Editing an antibody Fv against a transthyretin-like protein

Target, a transthyretin-like family protein from Cylicocyclus nassatus (possibly one domain of it): MLYFVLFTALIVSAGSHKITVKGKFHCGKSSNATVFMELSEKDVFVEDLLNWKLVSANGEFEIHGEDDEYFSIQPYLRIRHNCNEEQMEQFYDFGRRKGEEVVDMGDIELQREYQ

Starting Fv: VH: EVQLLESGGGLVQPGGSLRLSCAVSGITVSDSDMNWVRQAPGKGLEWIGIIRNNGNTYYATWAKGRFTISRDNSKNTVYLQMNSLRAEDTAVYYCARPIRDDYVTGGLALWGQGTLVTVSS VL: DIQMTQSPSSVSASVGDRVTITCQSSPSSSKVVYSWYQQKPGKAPKLLIYEVITLQSGVPSRFSGSGSGTDFTLTISSLQPEDFATYYCGGDDRSRRTATFGGGTKVEIK

Here is the predicted structure of the unmutated complex.
Amino acid sequence: MLYFVLFTALIVSAGSHKITVKGKFHCGKSSNATVFMELSEKDVFVEDLLNWKLVSANGEFEIHGEDDEYFSIQPYLRIRHNCNEEQMEQFYDFGRRKGEEVVDMGDIELQREYQ
Amino acid sequence: EVQLLESGGGLVQPGGSLRLSCAVSGITVSDSDMNWVRQAPGKGLEWIGIIRNNGNTYYATWAKGRFTISRDNSKNTVYLQMNSLRAEDTAVYYCARPIRDDYVTGGLALWGQGTLVTVSS
Amino acid sequence: DIQMTQSPSSVSASVGDRVTITCQSSPSSSKVVYSWYQQKPGKAPKLLIYEVITLQSGVPSRFSGSGSGTDFTLTISSLQPEDFATYYCGGDDRSRRTATFGGGTKVEIK
């Protein structure tokens, strides 16, 4: 019993949870467009901002966040841009994560097309 | 159309108390965060505090203990209770609503016209 | 509470000039988000820019925001007669759930 309790305590006392989100935005030939990125963590009671960043709408991005939780975090990314000549907002939910995680979103097209 | 209307300003003696009201129309007050901001004559803007849509309140360090924000949902109204008033509390007091309430979004998009509080003997 | 240092305190400018106003937070934090306001005498402040770069509805495109790290900038690309006003930056401290304004910049006719 004592050894089981010590083992459980060591697991529960793990440090911060870290997330890195990376990828590449595409906005056609509009080289001057900018994306506001906001990396946040969901909580049942309070949503917490982890980080924000301005990046090119045509280029690679990387954003880091860290939060102190015992078990896991629920990270999501919100972006705002005007690549389509009006303000657009998009959300990306990464689900529950723990420890140190890297999320590669790959290529993200910001232009809206009707097909 | 959402509108904010402050009231309850006036002349008060030092050491006195005053309760300001922010009447909200066009939305349900409990669905919105609401801020109080003041501006002394000829001076800049000074943030006082916020009541969140969930009812939690947060204050500038200087305002804690003297100023209290509350809400009456049945009257669709937010209040600022000010106690132990001093000459430096003389200002126009505004209520203001952020551009978004649902997430970590800043910017006070909608302001009332303000109500003047004068603290003088 | 964070402090917002805004400069310059005033600008004397002519119609058509490019005007740049700067704001710094202290301490710097990845959890502070910035906005810009315009205020004319006797009026409530008007939100110009939120989330550092996003123009509020109805704000002319001559206004723009930029910045990163510790320095944030409001730019008026070609000053118009209606732009003579006082401008404030605002910082929203998401970790403490508090906000702070800069000291203001008065833009005056030269």
């Amino acid at each position: 019993m004592l050894y089981f309790v010590l083992f459980t305590a060591l697991i529960v006392s793990a440090g911060s949870h870290k997330i890195t989100v990376k990828g590449k935005f595409h906005c056609g030939k509009s080289s001057n467009a900018t994306v506001f990125m906001e990396l946040s963590e969901k909580d049942v009671f309070v949503e917490d901002l982890l980080n924000w960043k301005l990046v090119s709408a045509n280029g690679e991005f990387e954003i880091h966040g860290e939060d102190d939780e015992y078990f896991s975090i629920q990270p999501y990314l919100r972006i705002r841009h005007n690549c389509n000549e009006e303000q657009m907002e998009q959300f990306y939910d990464f689900g529950r994560r723990k420890g140190e995680e890297v999320v590669d979103m790959g290529d993200i097209e910001l232009q809206r097309e009707y097909q | 159309e959402v509108q904010l209307l402050e009231s309850g300003g006036g002349l008060v003696q030092p050491g006195g108390s005053l309760r300001l009201s922010c009447a909200v129309s066009g939305i349900t007050v409990s669905d919105s965060d609401m801020n109080w901001v003041r501006q002394a004559p000829g001076k800049g803007l000074e943030w006082i505090g916020i009541i969140r849509n969930n009812g939690n309140t947060y204050y500038a360090t200087w305002a804690k203990g003297r100023f209290t924000i509350s809400r009456d949902n049945s009257k669709n109204t937010v209040y600022l209770q000010m106690n132990s008033l001093r000459a430096e509390d003389t200002a126009v007091y505004y209520c203001a609503r952020p551009i978004r309430d649902d997430y970590v979004t800043g910017g006070l998009a909608l302001w009332g016209q303000g109500t003047l509080v004068t603290v003088s003997s | 509470d964070i402090q917002m240092t805004q400069s310059p305190s005033s600008v004397s400018a002519s119609v058509g000039d490019r005007v740049t106003i700067t704001c710094q937070s202290s301490p710097s934090s990845s959890k502070v988000v910035y906005s810009w306001y315009q205020q004319k005498p006797g009026k409530a402040p008007k939100l110009l820019i939120y989330e550092v770069i996003t123009l509020q509805s109805g704000v002319p495109s001559r206004f723009s925001g930029s910045g990163s790290g510790t320095d944030f900038t409001l730019t008026i690309s070609s000053l118009q007669p209606e732009d003579f006003a006082t401008y404030y930056c605002g910082g929203d401290d998401r970790s403490r759930r508090t906000a702070t304004f800069g000291g203001g910049t008065k833009v005056e006719i030269k």

The site lay mostly on target strands, with hydrophobic F36, L49, L50, W52 and L54, acidic E38, E47 and D48, and basic R78 and R80. Below, HC and LC mark the antibody's heavy and light chains, and residues without a prefix are the target's. Numbering runs sequentially along each chain. All structures and binding outcomes were computed, not measured.

1. From what the model said, LC R94V likely diminished binding. The arginine, in CDR-L3, had rested against L49, and with valine the Fv could not be placed reliably. A short, branched side chain may have been a poor fit there. The starting design remained the running best.

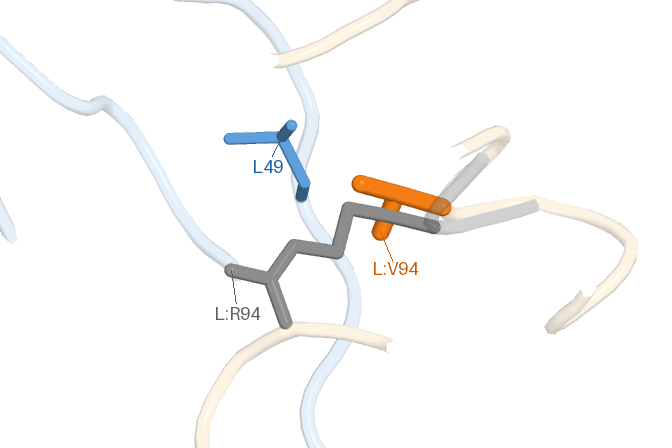
LC R94V near L49, with the mutant laid onto the earlier pose, the old side chain gray, the new one orange and target residues blue. The close-ups each come from a single predicted structure, whose polar contacts are dashed; the description keeps to bonds found in a majority of the models.

2. All told, the HC T105Y plus LC R94N mutant was predicted to bind about as well as the running best. The CDR-H3 threonine had only grazed R78, whereas tyrosine hydrogen-bonded to E38, though HC Y103 lost F91. Asparagine kept the L49 contact, suggesting that LC 94 did not strictly need a positive charge. Neither edit was kept.

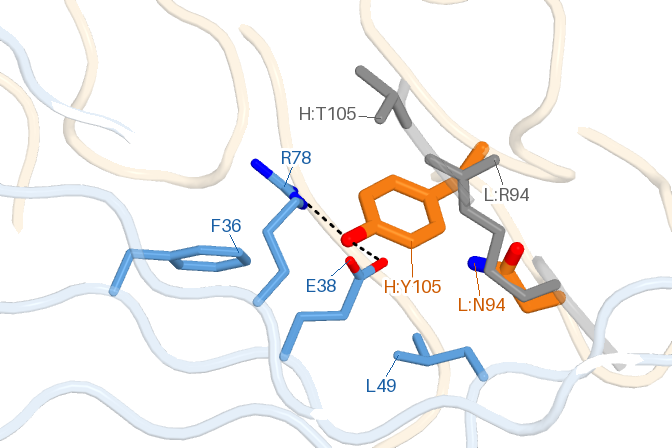
HC T105Y and LC R94N with F36, E38, L49 and R78, the old binder laid onto the new pose.

3. Once LC V52L was in the sequence, predicted affinity was far lower. This CDR-L2 valine had nestled against W52 and L54, and the mutant had no dependable pose. Leucine is just as greasy but longer, so the spot was probably too tight for it. Valine stayed.

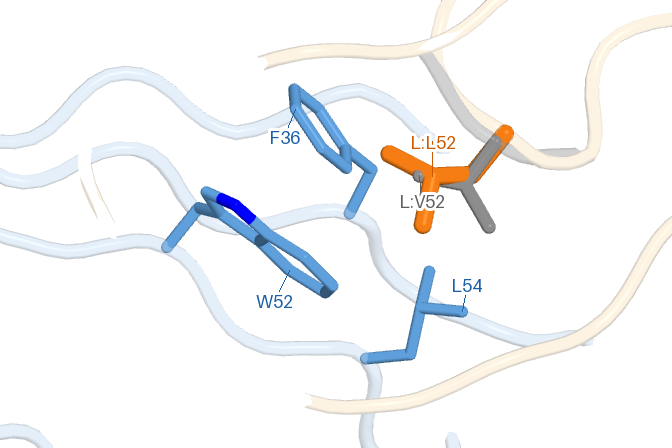
LC V52L beside F36, W52 and L54.

4. The model said LC K31W likely weakened binding a great deal. The CDR-L1 lysine had laid its flexible chain across L49 and L50. With tryptophan no convincing complex emerged, perhaps because the rigid double ring could not fit there. The edit was dropped.

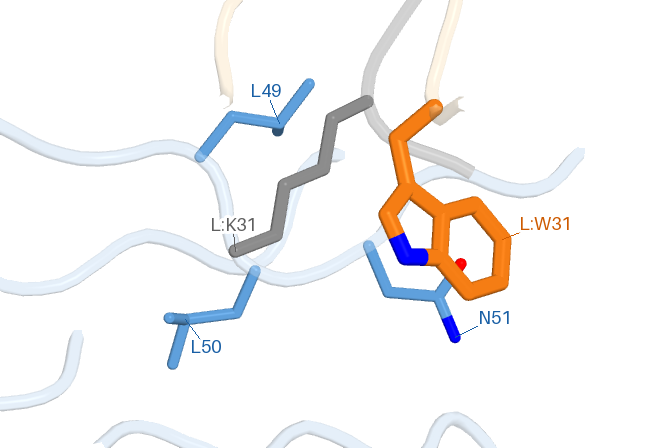
LC K31W beside L49, L50 and N51.

5. On balance, the LC T54W mutant was predicted to bind more strongly. Threonine at this CDR-L2 position had reached only R80, while tryptophan spread over F36, R80, H81, N82 and Q87. LC Y50 also gained a hydrogen bond to Q87, though HC Y103 lost F91. A broad ring suits both an aromatic neighbor and the flat face of an arginine, which plausibly explained the gain. This became the running best.

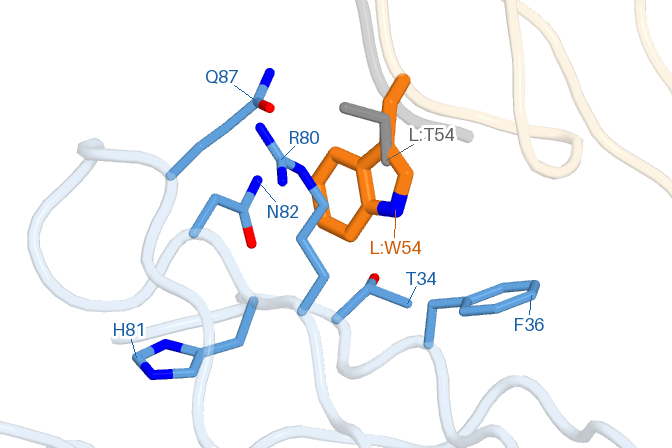
LC T54W among F36, R80, H81, N82 and Q87.

6. With HC D102S and LC W54T in place, computed affinity fell sharply. Serine removed a negative charge that had sat near E47, which should have been harmless. Threonine, however, shrank the LC 54 footprint back to R80, and LC Y50 lost its bond to Q87. Given the previous mutant, the missing ring was the likelier cause. Both edits were discarded.

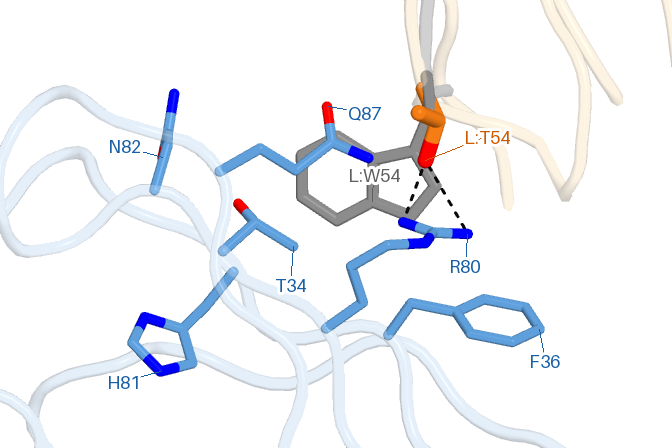
LC W54T among F36, R80, H81, N82 and Q87.

7. According to the model, LC Y50E likely enhanced binding. The tyrosine, a framework residue just before CDR-L2, had leaned on R80 and hydrogen-bonded to Q87. Glutamate gave up that bond but stayed against R80 and formed a salt bridge with it. Pairing the charge was apparently worth more, and the edit joined the running best.

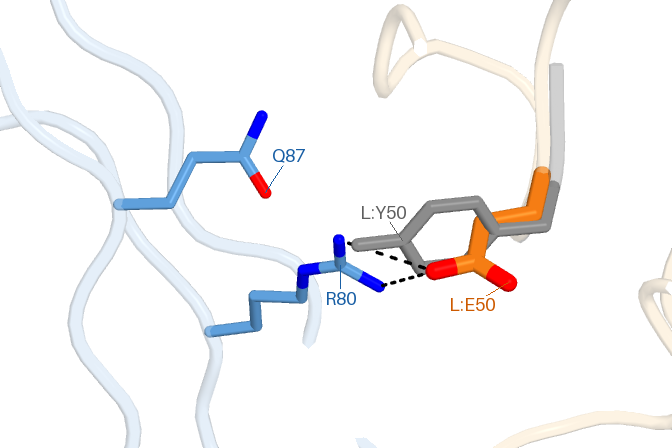
LC Y50E with R80 and Q87.

8. Overall, the HC Y58Q mutant was predicted to bind much as before. The CDR-H2 tyrosine had merely brushed V46, and glutamine made no lasting contact. HC N54 also lost its hydrogen bond to the F45 backbone, hinting that this loop contributed little. The edit was not retained.

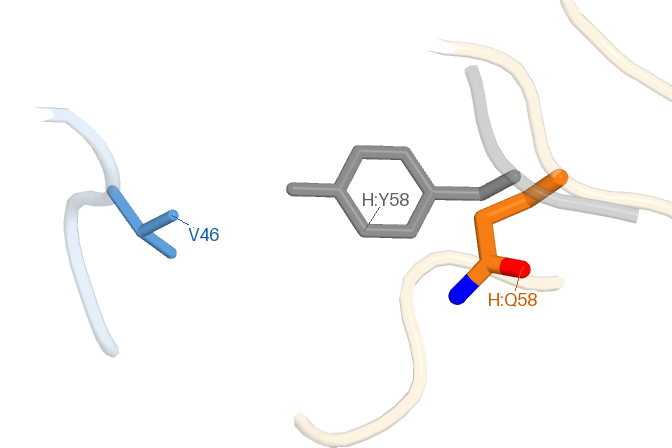
HC Y58Q near V46.

9. Once HC Y103F and LC W54N went in, predicted affinity was much lower. The CDR-H3 tyrosine had contacted E47, Y76, R78 and F91, but phenylalanine only skimmed E38. Asparagine kept R80 and hydrogen-bonded to Q87, yet gave up F36, H81 and N82. Two broad contacts shrank together, so neither edit could be blamed alone. The running best stood.

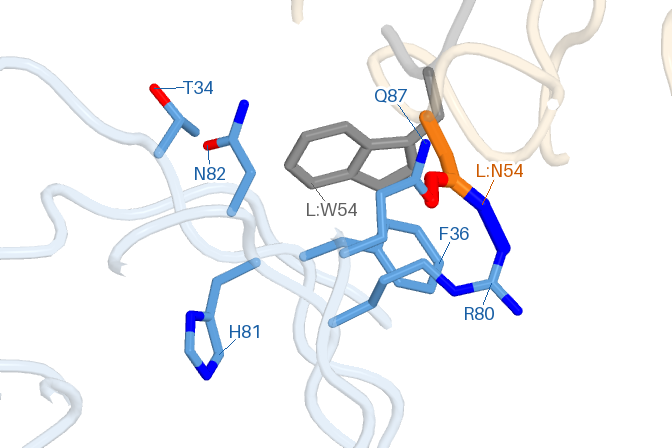
LC W54N among F36, R80, H81, N82 and Q87.

10. From what the model said, LC S30D likely had little effect on binding. The CDR-L1 serine had made a backbone hydrogen bond to W52, while aspartate sat against N51 instead. It looked like an even trade, and the edit was not kept.

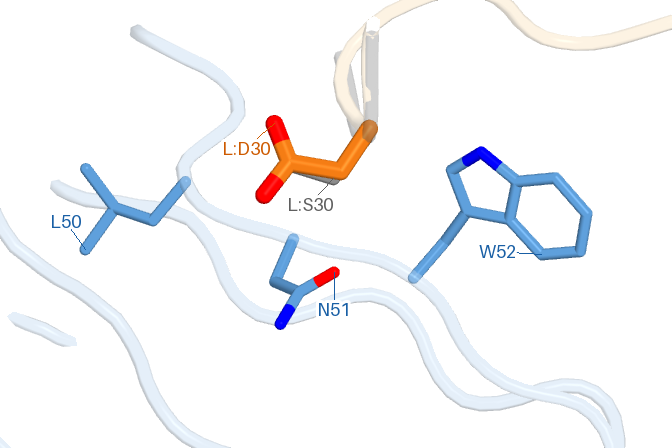
LC S30D beside L50, N51 and W52.

11. All told, the LC K31R mutant was predicted to bind about the same. Arginine preserved the contacts with L49 and L50, hydrogen-bonded to the backbones of L49 and E66, and formed a salt bridge with D67. The extra bonds brought no clear gain, possibly because exposed polar groups are already well satisfied by water. Lysine stayed.

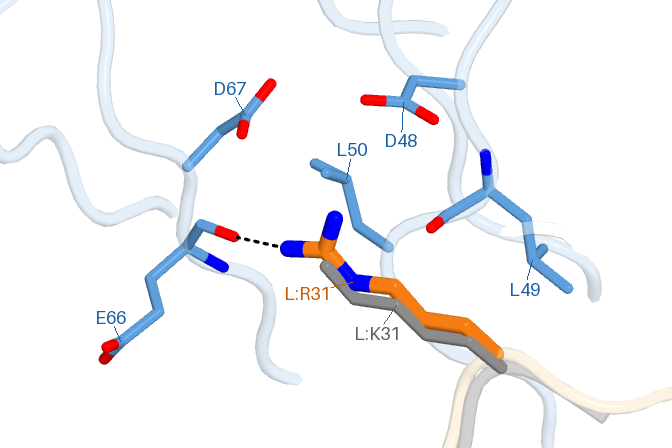
LC K31R with L49, L50, E66 and D67.

12. With HC D102R, HC Y103W and LC W54E in the sequence, computed affinity dropped steeply. Arginine replaced an acid near E89 and touched F91, while the new HC tryptophan held only Y76. The new LC glutamate formed a salt bridge with R80, but LC E50 lost its own. The acids may have competed for that arginine, and the ring's wide contact was gone too. None of these was carried forward.

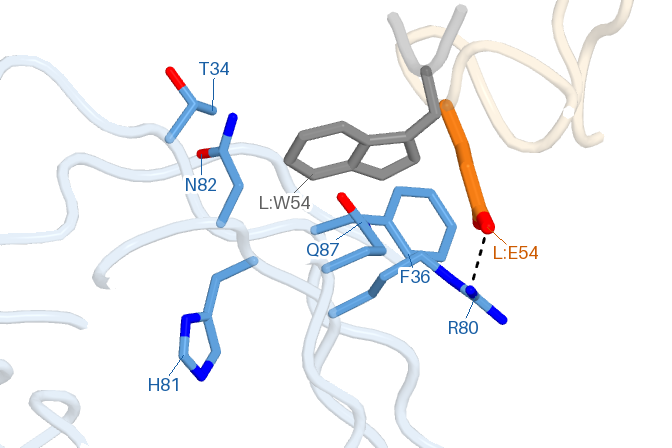
LC W54E among F36, R80, H81, N82 and Q87.

13. The model indicated that HC N54S likely left binding about unchanged. Asparagine had hydrogen-bonded to the F45 backbone, and serine made no persistent contact. As in mutant 8, that CDR-H2 bond appeared dispensable. The running best was unaltered.

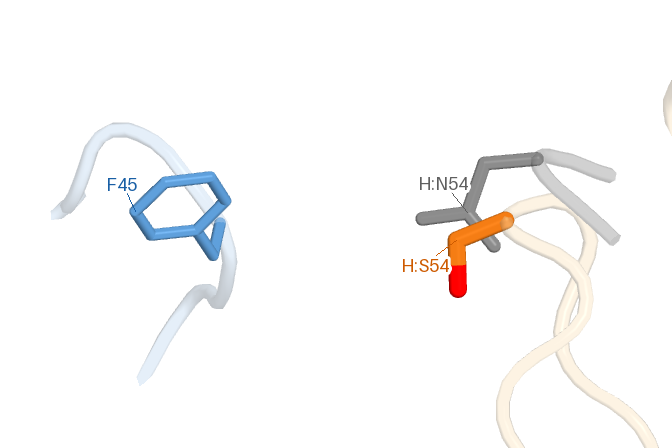
HC N54S near F45.

14. Taken together, HC Y58R, HC Y103L and LC R97G gave much the same predicted binding. HC 58 still only grazed V46. Leucine gave up the tyrosine's contacts with E47, Y76, R78 and F91, and glycine in CDR-L3 lost V46 and a salt bridge with D48. The contacts did not explain why this cost so little, but the result pointed toward LC 54 as the larger problem in mutants 9 and 12. The edits were set aside.

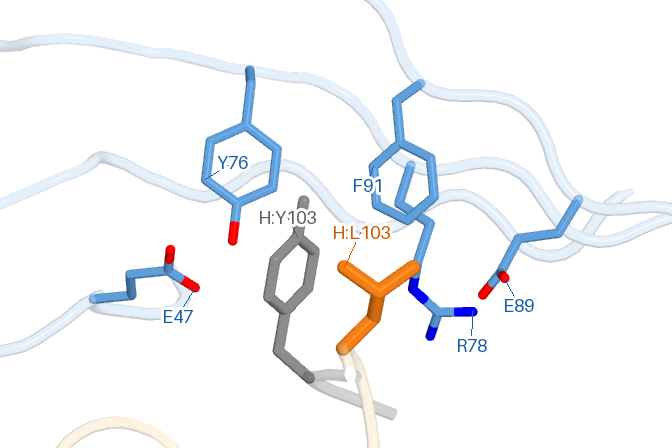
HC Y103L with E47, Y76, R78, E89 and F91.

15. Once LC S30N and LC E51D were in, predicted affinity was higher. Asparagine traded the backbone bond to W52 for a hydrogen bond to N51. Aspartate, in CDR-L2, kept the salt bridges with R78 and R80 and lay against R80, though still near E38. LC I53 picked up F36, and LC W54 exchanged F36 for M88. The shorter acid may have let the loop settle better, but neither edit was tested alone. Both entered the running best.

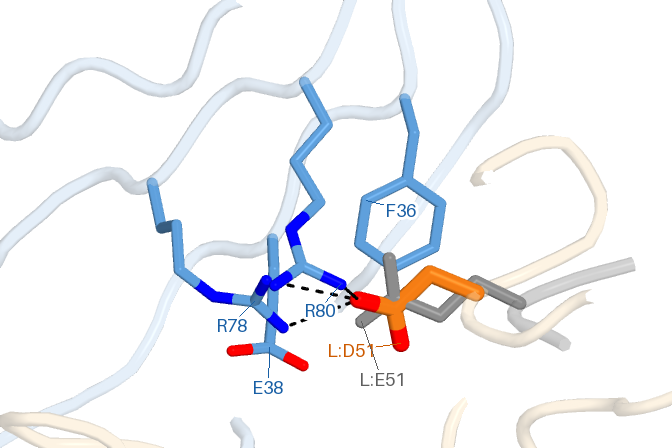
LC E51D with F36, E38, R78 and R80.

16. By the model's account, HC G106L, LC K31F and LC L55M together likely enhanced binding. Phenylalanine covered L49 and L50 as lysine had, without the bond to the L49 backbone. A single nonpolar ring could suit those leucines where the bulkier tryptophan had not. HC 106 made no regular contact before or after, and LC 55 kept its backbone bond to Q87. Meanwhile HC R100 gained a salt bridge with E38, and HC Y103 left Y76 and F91 to hydrogen-bond to E38. The credit could not be divided, and all three edits were carried forward.

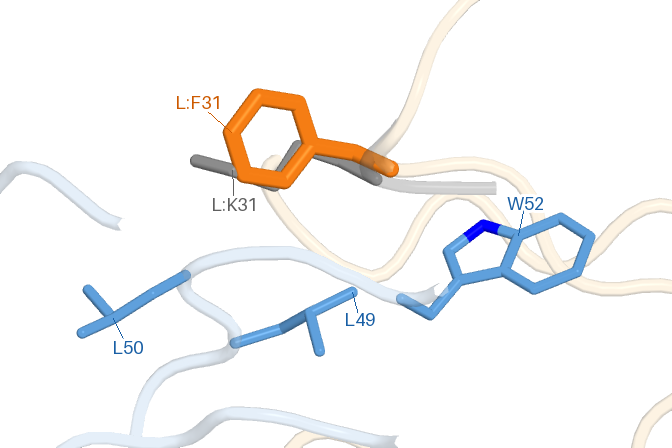
LC K31F beside L49, L50 and W52.

17. All told, the LC F31Y, LC D51E and LC I53V mutant was predicted to bind far more weakly. Tyrosine still lay on L49 and L50, and glutamate bridged to R78 as well as R80. Valine touched L54 in place of the isoleucine's T34 and F36, and HC R100 lost its salt bridge with E38. These small changes may have shifted a close fit, though no single culprit was isolated. The running best was retained.

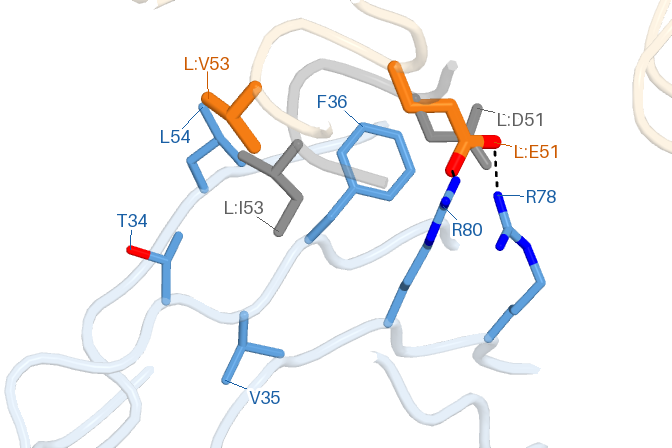
LC D51E and LC I53V with T34, F36, L54, R78 and R80.

The best design overall was mutant 16, carrying HC G106L and LC S30N, K31F, Y50E, E51D, T54W and L55M. Its modelled interface was confident, and it was predicted to bind far better than the start.

Final Fv: VH: EVQLLESGGGLVQPGGSLRLSCAVSGITVSDSDMNWVRQAPGKGLEWIGIIRNNGNTYYATWAKGRFTISRDNSKNTVYLQMNSLRAEDTAVYYCARPIRDDYVTLGLALWGQGTLVTVSS VL: DIQMTQSPSSVSASVGDRVTITCQSSPSSNFVVYSWYQQKPGKAPKLLIEDVIWMQSGVPSRFSGSGSGTDFTLTISSLQPEDFATYYCGGDDRSRRTATFGGGTKVEIK

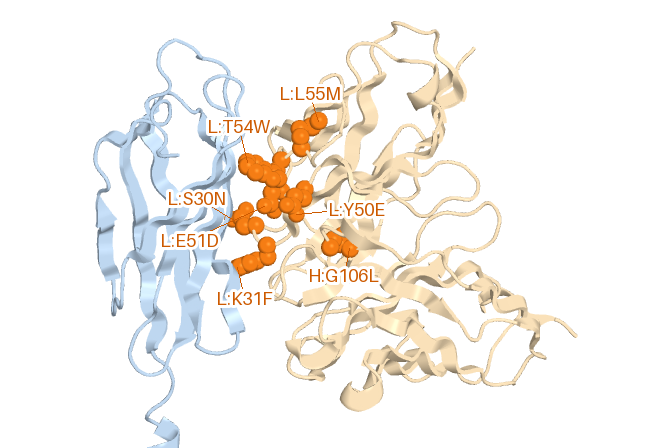
The final complex, with the target pale blue, the binder pale orange and side chains that differ from the start as orange spheres.

For this target, the predictions favored an interface carried mainly by the LC. Around R80 they favored tryptophan at LC 54 and glutamate at LC 50, each supported by a single edit. The F36, W52 and L54 patch suited compact hydrophobic residues, with valine at LC 52 and isoleucine at LC 53, while LC V33, Y34 and F72 also lay against W52. Aspartate at LC 51, asparagine at LC 30 and phenylalanine at LC 31, over L49 and L50, were favored only as parts of combinations. In the final model, HC R100, HC Y103 and LC R94 engaged E38, whereas CDR-H2 seemed to matter little.

The predictions argued against leucine at LC 52, tryptophan at LC 31, valine at LC 94 and giving up the ring at LC 54. Extra polar bonds at the edge of the site did not reliably help.